User: What surface does this minibinder cover on the Alcaligenes phage tail assembly protein?

Target: MKDETIQKQTPVTTQPGQVELDTPIKRGADVITHVQLRKPKSGELRGLNLANLANLDVSSLIKLIPRISQPALVEQEVANLDPADLTALGVEVATFLAPKKLQQDFQ

Starting binder: SKEEERLRKLAAKLRRKAFEVVREKLGEEEAEEFDRKMAELSKDAETAEELKGAIQEMIVFAGRYFFRRKLLKPREFLEFLESLKQ

Structure prediction before any mutation:
């Protein structure tokens, strides 16, 4: 049989904002291994400082990520993330807020 | 100034260390292309404030580049960032 691999690229797998956690989040019997972030709407940024988000400010990320994550995380879960995982999520948040020029380099 | 000098050294170290990650994983041609984009982010930064902004953009760019291509896992990227403080 030919080594023909059907590459199924789903939007979730290749979409900006997906993070595979080094330290999965436990919810009883369930385990969250991947978190998908979407681009926040301006209203979802209310009360948050854009510069702090762009600089990966921990307090700002803890407040924003619950509102834009799938599965939807709660603040306590975000606050309890391994710092490396929070950093990876922060990179995705900062990318969503960057000028379009920077975002296009890896489309 | 002393702060500007420190920031220029940090940016240079960031470029060198990120270049090495890409070169080891993807080869020299890919690393050179990656580094041209890193240089573009910092080319016009002169003041301390501009250098801090450029460095932050370079960190975000490198992180996204590494994660999308699975060159580094989140913990490895955090270790990469901590290595810049040496």
């Amino acid at each position: 049989m030919k080594d023909e691999t059907i590459q199924k690229q789903t939007p979730v797998t290749t979409q900006p904002g997906q993070v595979e956690l080094d330290t999965p989040i436990k919810r009883g019997a369930d385990v969250i291994t991947h978190v998908q972030l979407r681009k926040p709407k301006s209203g979802e940024l209310r009360g948050l400082n854009l510069a702090n988000l762009a600089n990966l400010d921990v307090s700002s990320l803890i407040k924003l990520i619950p509102r834009i994550s799938q599965p939807a995380l709660v603040e306590q879960e975000v606050a309890n993330l391994d710092p490396a995982d929070l950093t990876a999520l922060g990179v995705e948040v900062a990318t969503f807020l960057a000028p379009k020029k920077l975002q296009q380099d890896f489309q | 100034s002393k702060e500007e000098e420190r920031l220029r050294k940090l940016a240079a170290k960031l470029r060198r260390k990120a270049f090495e990650v890409v070169r080891e994983k993807l080869g020299e041609e890919e690393a050179e292309e990656f580094d041209r984009k890193m240089a573009e982010l910092s080319k016009d930064a002169e003041t301390a404030e501009e250098l801090k902004g450029a460095i932050q953009e370079m960190i975000v760019f490198a992180g996204r580049y590494f994660f999308r291509r699975k060159l580094l896992k989140p913990r490895e990227f955090l270790e990469f960032l901590e290595s810049l403080k040496q």

Expert: Its third and fourth helices cover the target's helix from Pro83 to Thr95, reaching target Asp22 at one end and Leu102 and Phe106 at the other. All structures and binding changes here are computed, not measured.

User: Binder Arg68 only grazes target Gln107. Does p.Arg68Tyr compromise recognition?

Expert: Yes, predicted recognition is severely compromised. No reliable pose emerges, so contacts cannot explain why. The starting binder remains the reference, the best design so far, on which each variant is built.

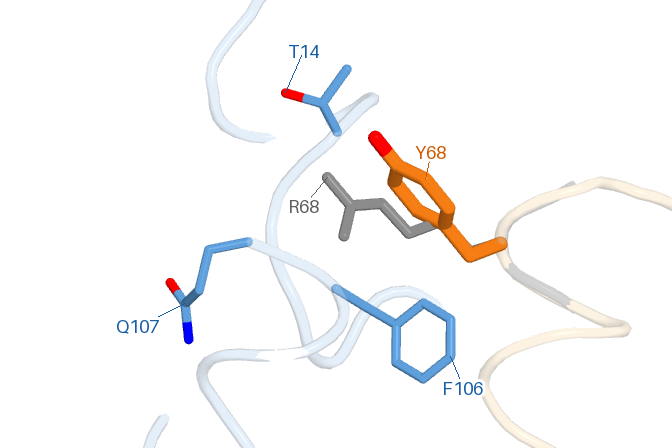
p.Arg68Tyr overlaid on the reference pose near target Gln107, with the old side chain gray, the new orange and target residues blue. Throughout, dashed lines are the polar contacts of just the one model drawn; a bond that most other predictions lack is treated as absent in the text.

User: Binder Arg64 touches target Thr95 and hydrogen-bonds to Gln103's backbone. Does p.Arg64Phe favour binding or disfavour it?

Expert: Neither, the predictions suggest, so it is not kept. The ring meets target Thr95 and Phe106, perhaps offsetting the lost bond.

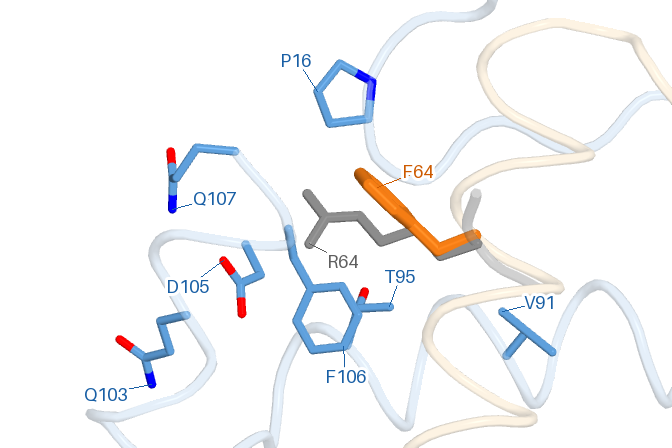
p.Arg64Phe beside target Thr95, Gln103 and Phe106.

User: Binder Gln56 hydrogen-bonds to target Ala54's backbone, and binder Phe61 meets target Phe106. Rate p.Gln56Tyr with p.Phe61Asn as positive, negative or null for affinity.

Expert: Negative, by prediction. Both still touch their partners, and binder Phe34, Met38 and Leu41 reach target Phe106, but the hydrogen bond disappears and binder Glu57 leaves target Leu102. Those losses may matter, though neither mutation can be blamed alone.

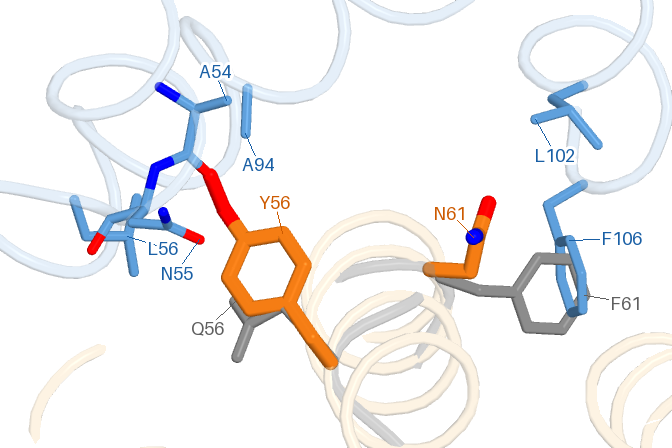
p.Gln56Tyr and p.Phe61Asn near target Ala54 and Phe106, with the old binder overlaid on the new pose.

User: Binder Val60 rests against target Ala94 and Thr95. Does the p.Val60Ile variant outperform the reference?

Expert: No, predicted performance is on par. Isoleucine touches target Leu56, Val91 and Ala94, apparently trading one set of contacts for a similar one.

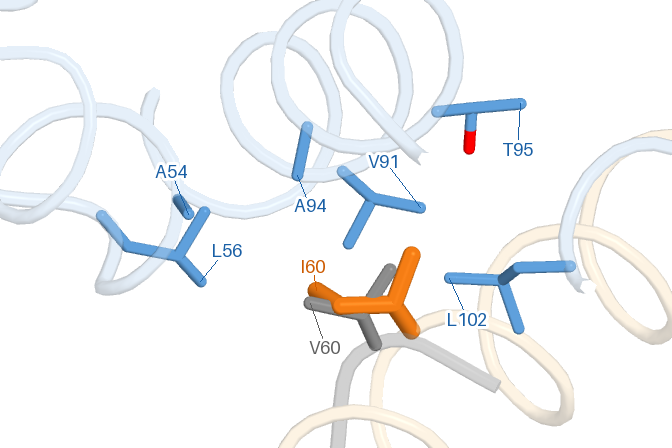
p.Val60Ile among target Leu56, Val91 and Ala94.

User: Binder Phe67 contacts target Ala88 and Val91, while binder Pro74 contacts target Asp22, Ala84 and Ala88. Is p.Phe67Val with p.Pro74Asp harmful or helpful?

Expert: Very harmful, as modelled, leaving no dependable pose. Aspartate might be repelled by the target's nearby acidic residues, but the two mutations are not separated.

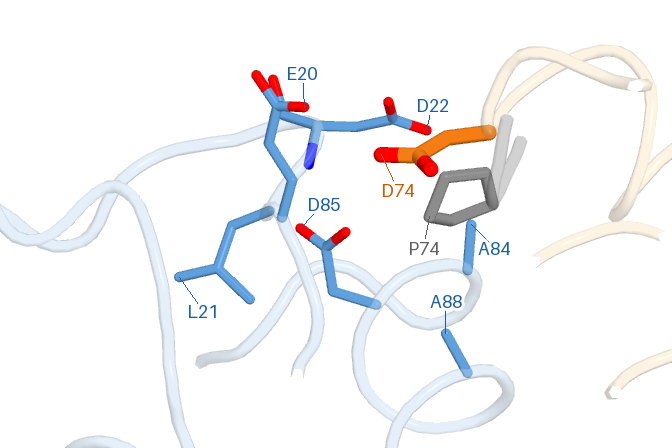
p.Pro74Asp overlaid on the reference pose near target Glu20, Asp22 and Asp85.

User: Does replacing that same fourth-helix proline through p.Pro74Asn compromise recognition?

Expert: No, predicted recognition improves greatly, and this becomes the reference. Asparagine retains proline's contacts and hydrogen-bonds to target Asp22, Asp85 and the Glu20 backbone. Its own backbone also bonds to target Asp22. Proline has no amide hydrogen to donate, so supplying donors to this acidic patch probably explains the gain.

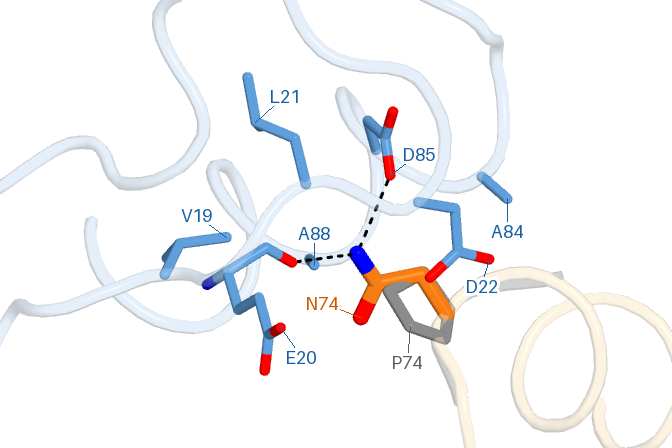
p.Pro74Asn among target Glu20, Asp22 and Asp85.

User: Binder Phe67 lies against target Ala88 and Val91. Does p.Phe67Leu favour binding or disfavour it?

Expert: It favours predicted binding and is carried forward. Leucine keeps only target Ala88, while binder Arg68 gains a hydrogen bond to target Thr14. A smaller side chain may let that target loop settle closer.

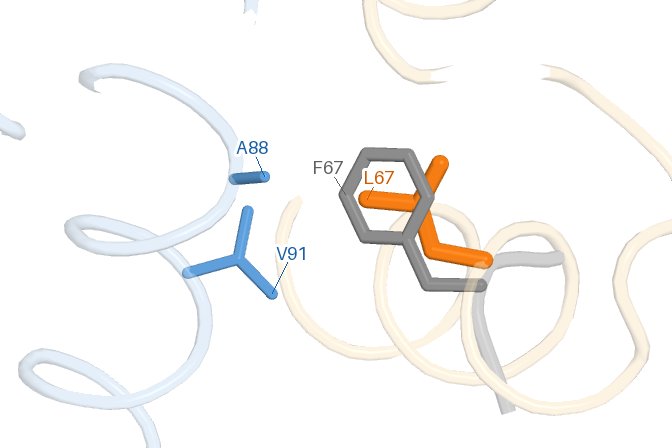
p.Phe67Leu beside target Ala88 and Val91.

User: Binder Val60 still touches target Ala94 and Thr95. How does p.Val60Ile rate for affinity in this background?

Expert: Null, by prediction. Isoleucine adds target Val91 and Leu102, suggesting that extra packing here buys little.

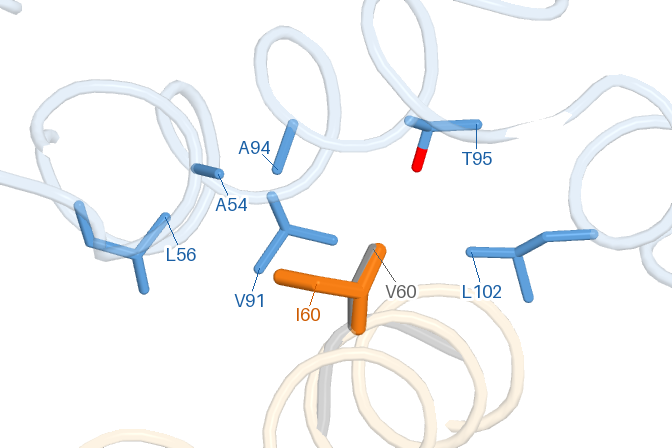
p.Val60Ile near target Val91, Thr95 and Leu102.

User: Binder Arg68 now touches target Val12 and Pro16 and hydrogen-bonds to Thr13 and Thr14. Binder Lys70, in a loop, touches target Thr13 and forms a salt bridge with Glu20. Does p.Arg68Leu with p.Lys70His outperform the reference?

Expert: No, it is predicted to underperform badly and cannot be placed reliably. Removing two positive charges near acidic target residues may contribute, but each mutation's share is unknown.

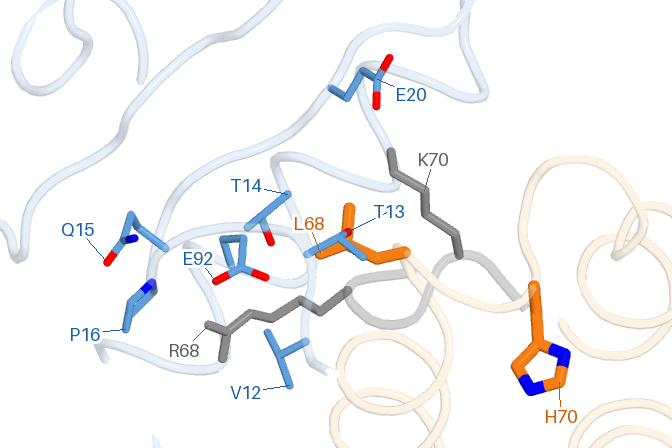
p.Arg68Leu and p.Lys70His overlaid on the reference pose near target Thr13, Thr14 and Glu20.

User: Binder Glu40, in the second helix, has no lasting target contact. Is p.Glu40Phe harmful or helpful?

Expert: Neither, as modelled. The ring merely brushes target Lys101, probably too peripheral to matter.

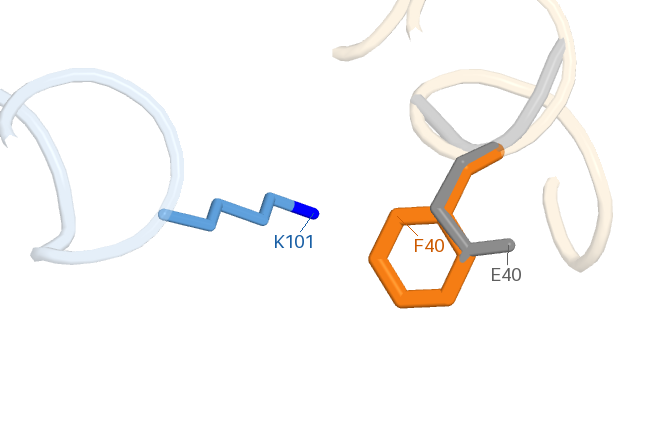
p.Glu40Phe near target Lys101.

User: Binder Glu57 leans on target Leu102. Does p.Glu57Asp compromise recognition?

Expert: No, predicted recognition is essentially unaffected. The shorter side chain nearly loses that contact, while binder Phe61 reaches target Asp105, possibly compensating.

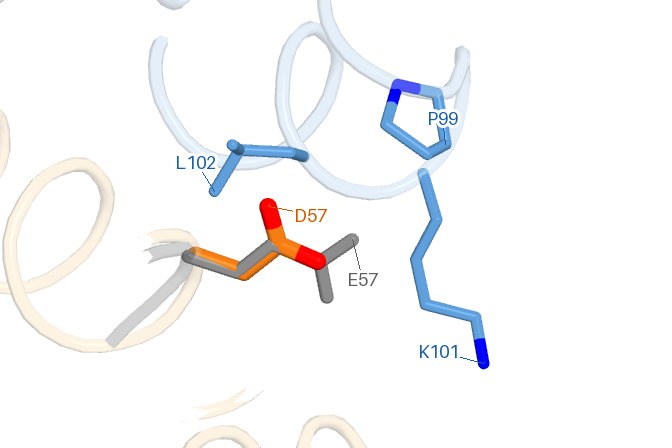
p.Glu57Asp beside target Leu102.

User: Binder Arg69, ending the third helix, contacts target Val12. Does p.Arg69Trp favour binding or disfavour it?

Expert: It strongly disfavours predicted binding. Tryptophan meets target Thr10 and Thr13 instead. Binder Arg68 gains a backbone bond to target Thr14, but binder Arg64 loses its salt bridge to target Glu92, and binder Val60 leaves target Thr95. The bulky ring may shift the helix's seating.

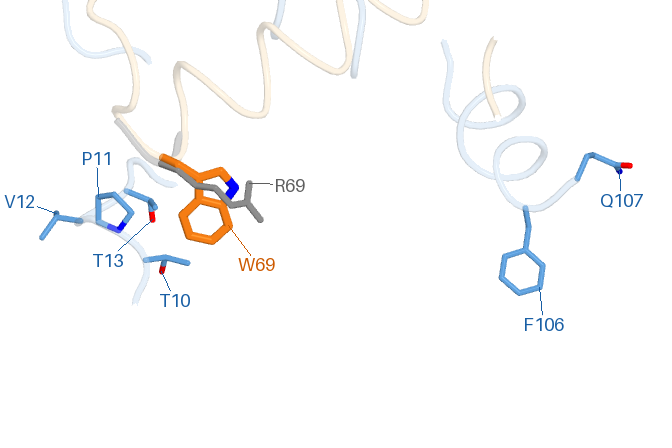
p.Arg69Trp near target Thr10, Val12 and Thr13.

User: Binder Asn74 bonds to target Glu20, Asp22 and Asp85. Rate p.Asn74Thr for affinity.

Expert: Strongly negative, by prediction. Threonine still bonds to both target aspartates, but the bond to target Glu20's backbone goes, as does that from its own backbone to target Asp22. Binder Arg68 also loses a bond to target Thr14, and binder Arg64 its packing against target Glu92. Threonine probably lacks the amide's reach.

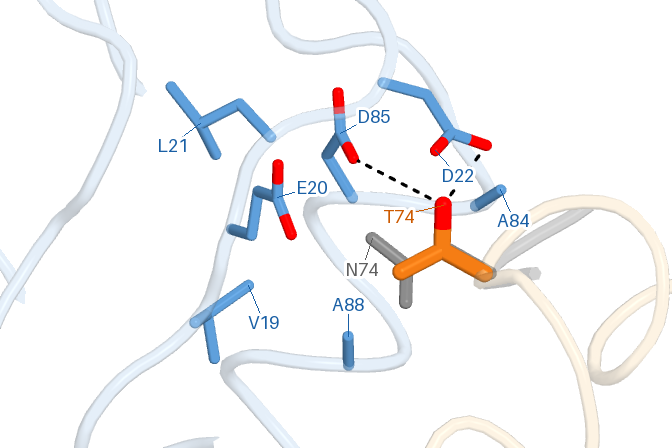
p.Asn74Thr among target Glu20, Asp22 and Asp85.

User: Binder Glu57 and Phe61 touch target Leu102 and Phe106, respectively. Does p.Glu57Leu with p.Phe61Ala outperform the reference?

Expert: Yes, predicted binding improves, and both mutations are kept. Leucine meets target Leu102, and alanine meets both Leu102 and Phe106. Binder Phe34 now reaches target Phe106, and binder Lys37 bonds to target Asp105's backbone. Together, the mutations may offer the target's tail a roomier nonpolar pocket.

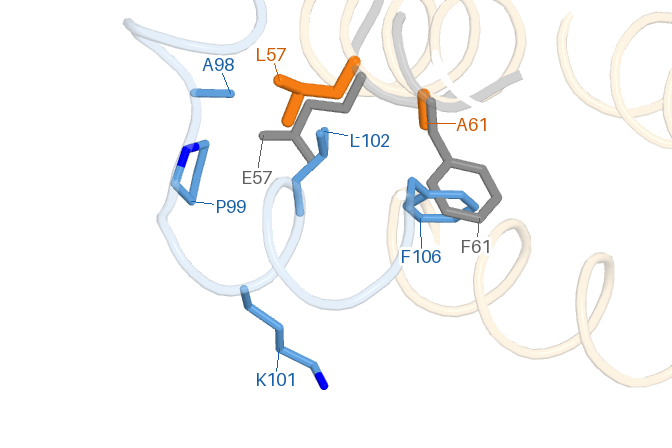
p.Glu57Leu and p.Phe61Ala beside target Leu102 and Phe106.

User: Binder Glu30 makes no stable contact, whereas binder Arg68 holds the target's Val12 to Pro16 loop. Is p.Glu30Lys with p.Arg68Gly harmful or helpful?

Expert: Neither, as modelled, so the reference stands. The new lysine finds no steady partner, and glycine makes a backbone bond with target Thr14. Other loop contacts fall away, but binder Arg64 switches its hydrogen bonding from target Phe106 to Thr14, perhaps covering for the missing arginine.

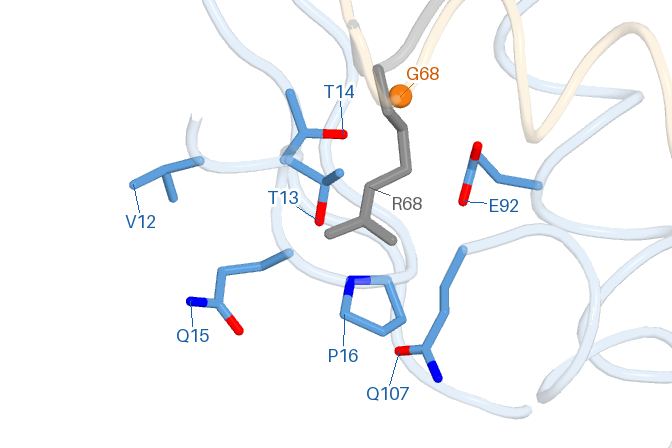
p.Arg68Gly near target Thr13, Thr14 and Pro16.

User: Binder Arg69 contacts target Val12 and Gln107's backbone, and binder Lys70 contacts target Thr13 and Glu20. Does p.Arg69Ala with p.Lys70Arg compromise recognition?

Expert: Yes, predicted recognition is compromised. Binder Arg70 adds a salt bridge to target Asp22, but alanine only skims the target loop, and binder Arg68 loses a bond to target Thr14. A looser hold on that loop may outweigh the gain, though neither mutation is isolated.

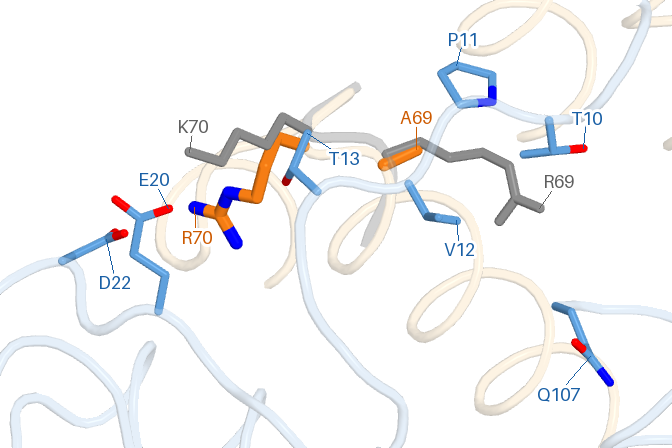
p.Arg69Ala and p.Lys70Arg near target Val12, Glu20 and Asp22.

User: Binder Val60 sits against target Ala94 and Thr95. Does p.Val60Ala favour binding or disfavour it?

Expert: Neither, the predictions suggest, so valine stays. Alanine hardly reaches the target helix, but its neighbours adjust, with binder Leu57 meeting target Ala98 and binder Gln56 bonding to target Asn55 instead of Ala54. The position seems tolerant of modest size changes.

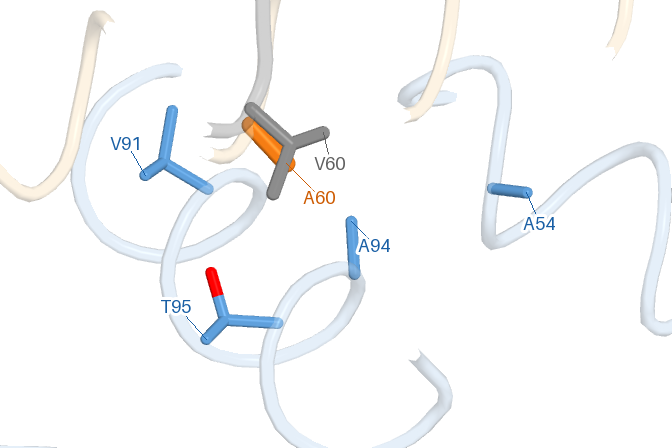
p.Val60Ala near target Val91, Ala94 and Thr95.

User: Binder Asn74 bonds to the target's acidic patch and touches its Ala84 and Ala88. Rate p.Asn74Leu for affinity.

Expert: Strongly negative, by prediction. Leucine occupies the site without hydrogen bonds. Binder Arg69 reaches target Thr10, but binder Arg75 loses its bond to target Asp22, and binder Leu78 leaves target Pro83. Similar bulk apparently cannot replace the amide.

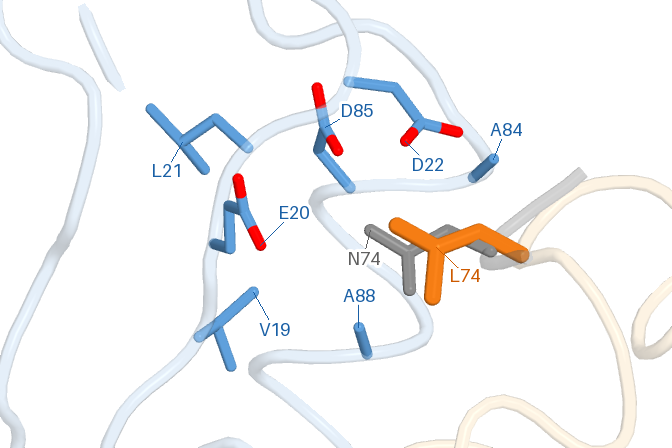
p.Asn74Leu among target Asp22, Ala84 and Asp85.

User: Which design is best overall?

Expert: The one carrying p.Glu57Leu, p.Phe61Ala, p.Phe67Leu and p.Pro74Asn. It has a confidently modelled interface and is predicted to bind far better than the start.

Final binder: SKEEERLRKLAAKLRRKAFEVVREKLGEEEAEEFDRKMAELSKDAETAEELKGAIQLMIVAAGRYFLRRKLLKNREFLEFLESLKQ

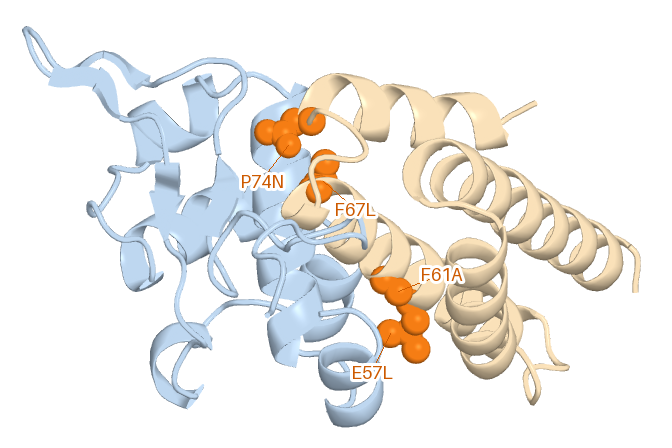
The final complex, with the target pale blue, the binder pale orange and the mutated side chains as orange spheres.

User: What does this target want from a binder?

Expert: Above all, the predictions favour asparagine at binder position 74, donating hydrogen bonds to target Asp22, Asp85 and the Glu20 backbone. They prefer leucine to phenylalanine at binder position 67, over target Ala88, and favour binder Leu57 and Ala61 as a pair around target Leu102 and Phe106. Binder Arg68, Arg69 and Lys70 hold the target's N-terminal segment, while binder positions 40, 60 and 64 tolerate the substitutions tried.

The predictions argue against proline, threonine or leucine at binder position 74, and against bulky aromatics at 68 or 69. Glycine at 68 is tolerated in one paired variant, but the safer choice from 68 to 70 is to keep those long, positively charged side chains.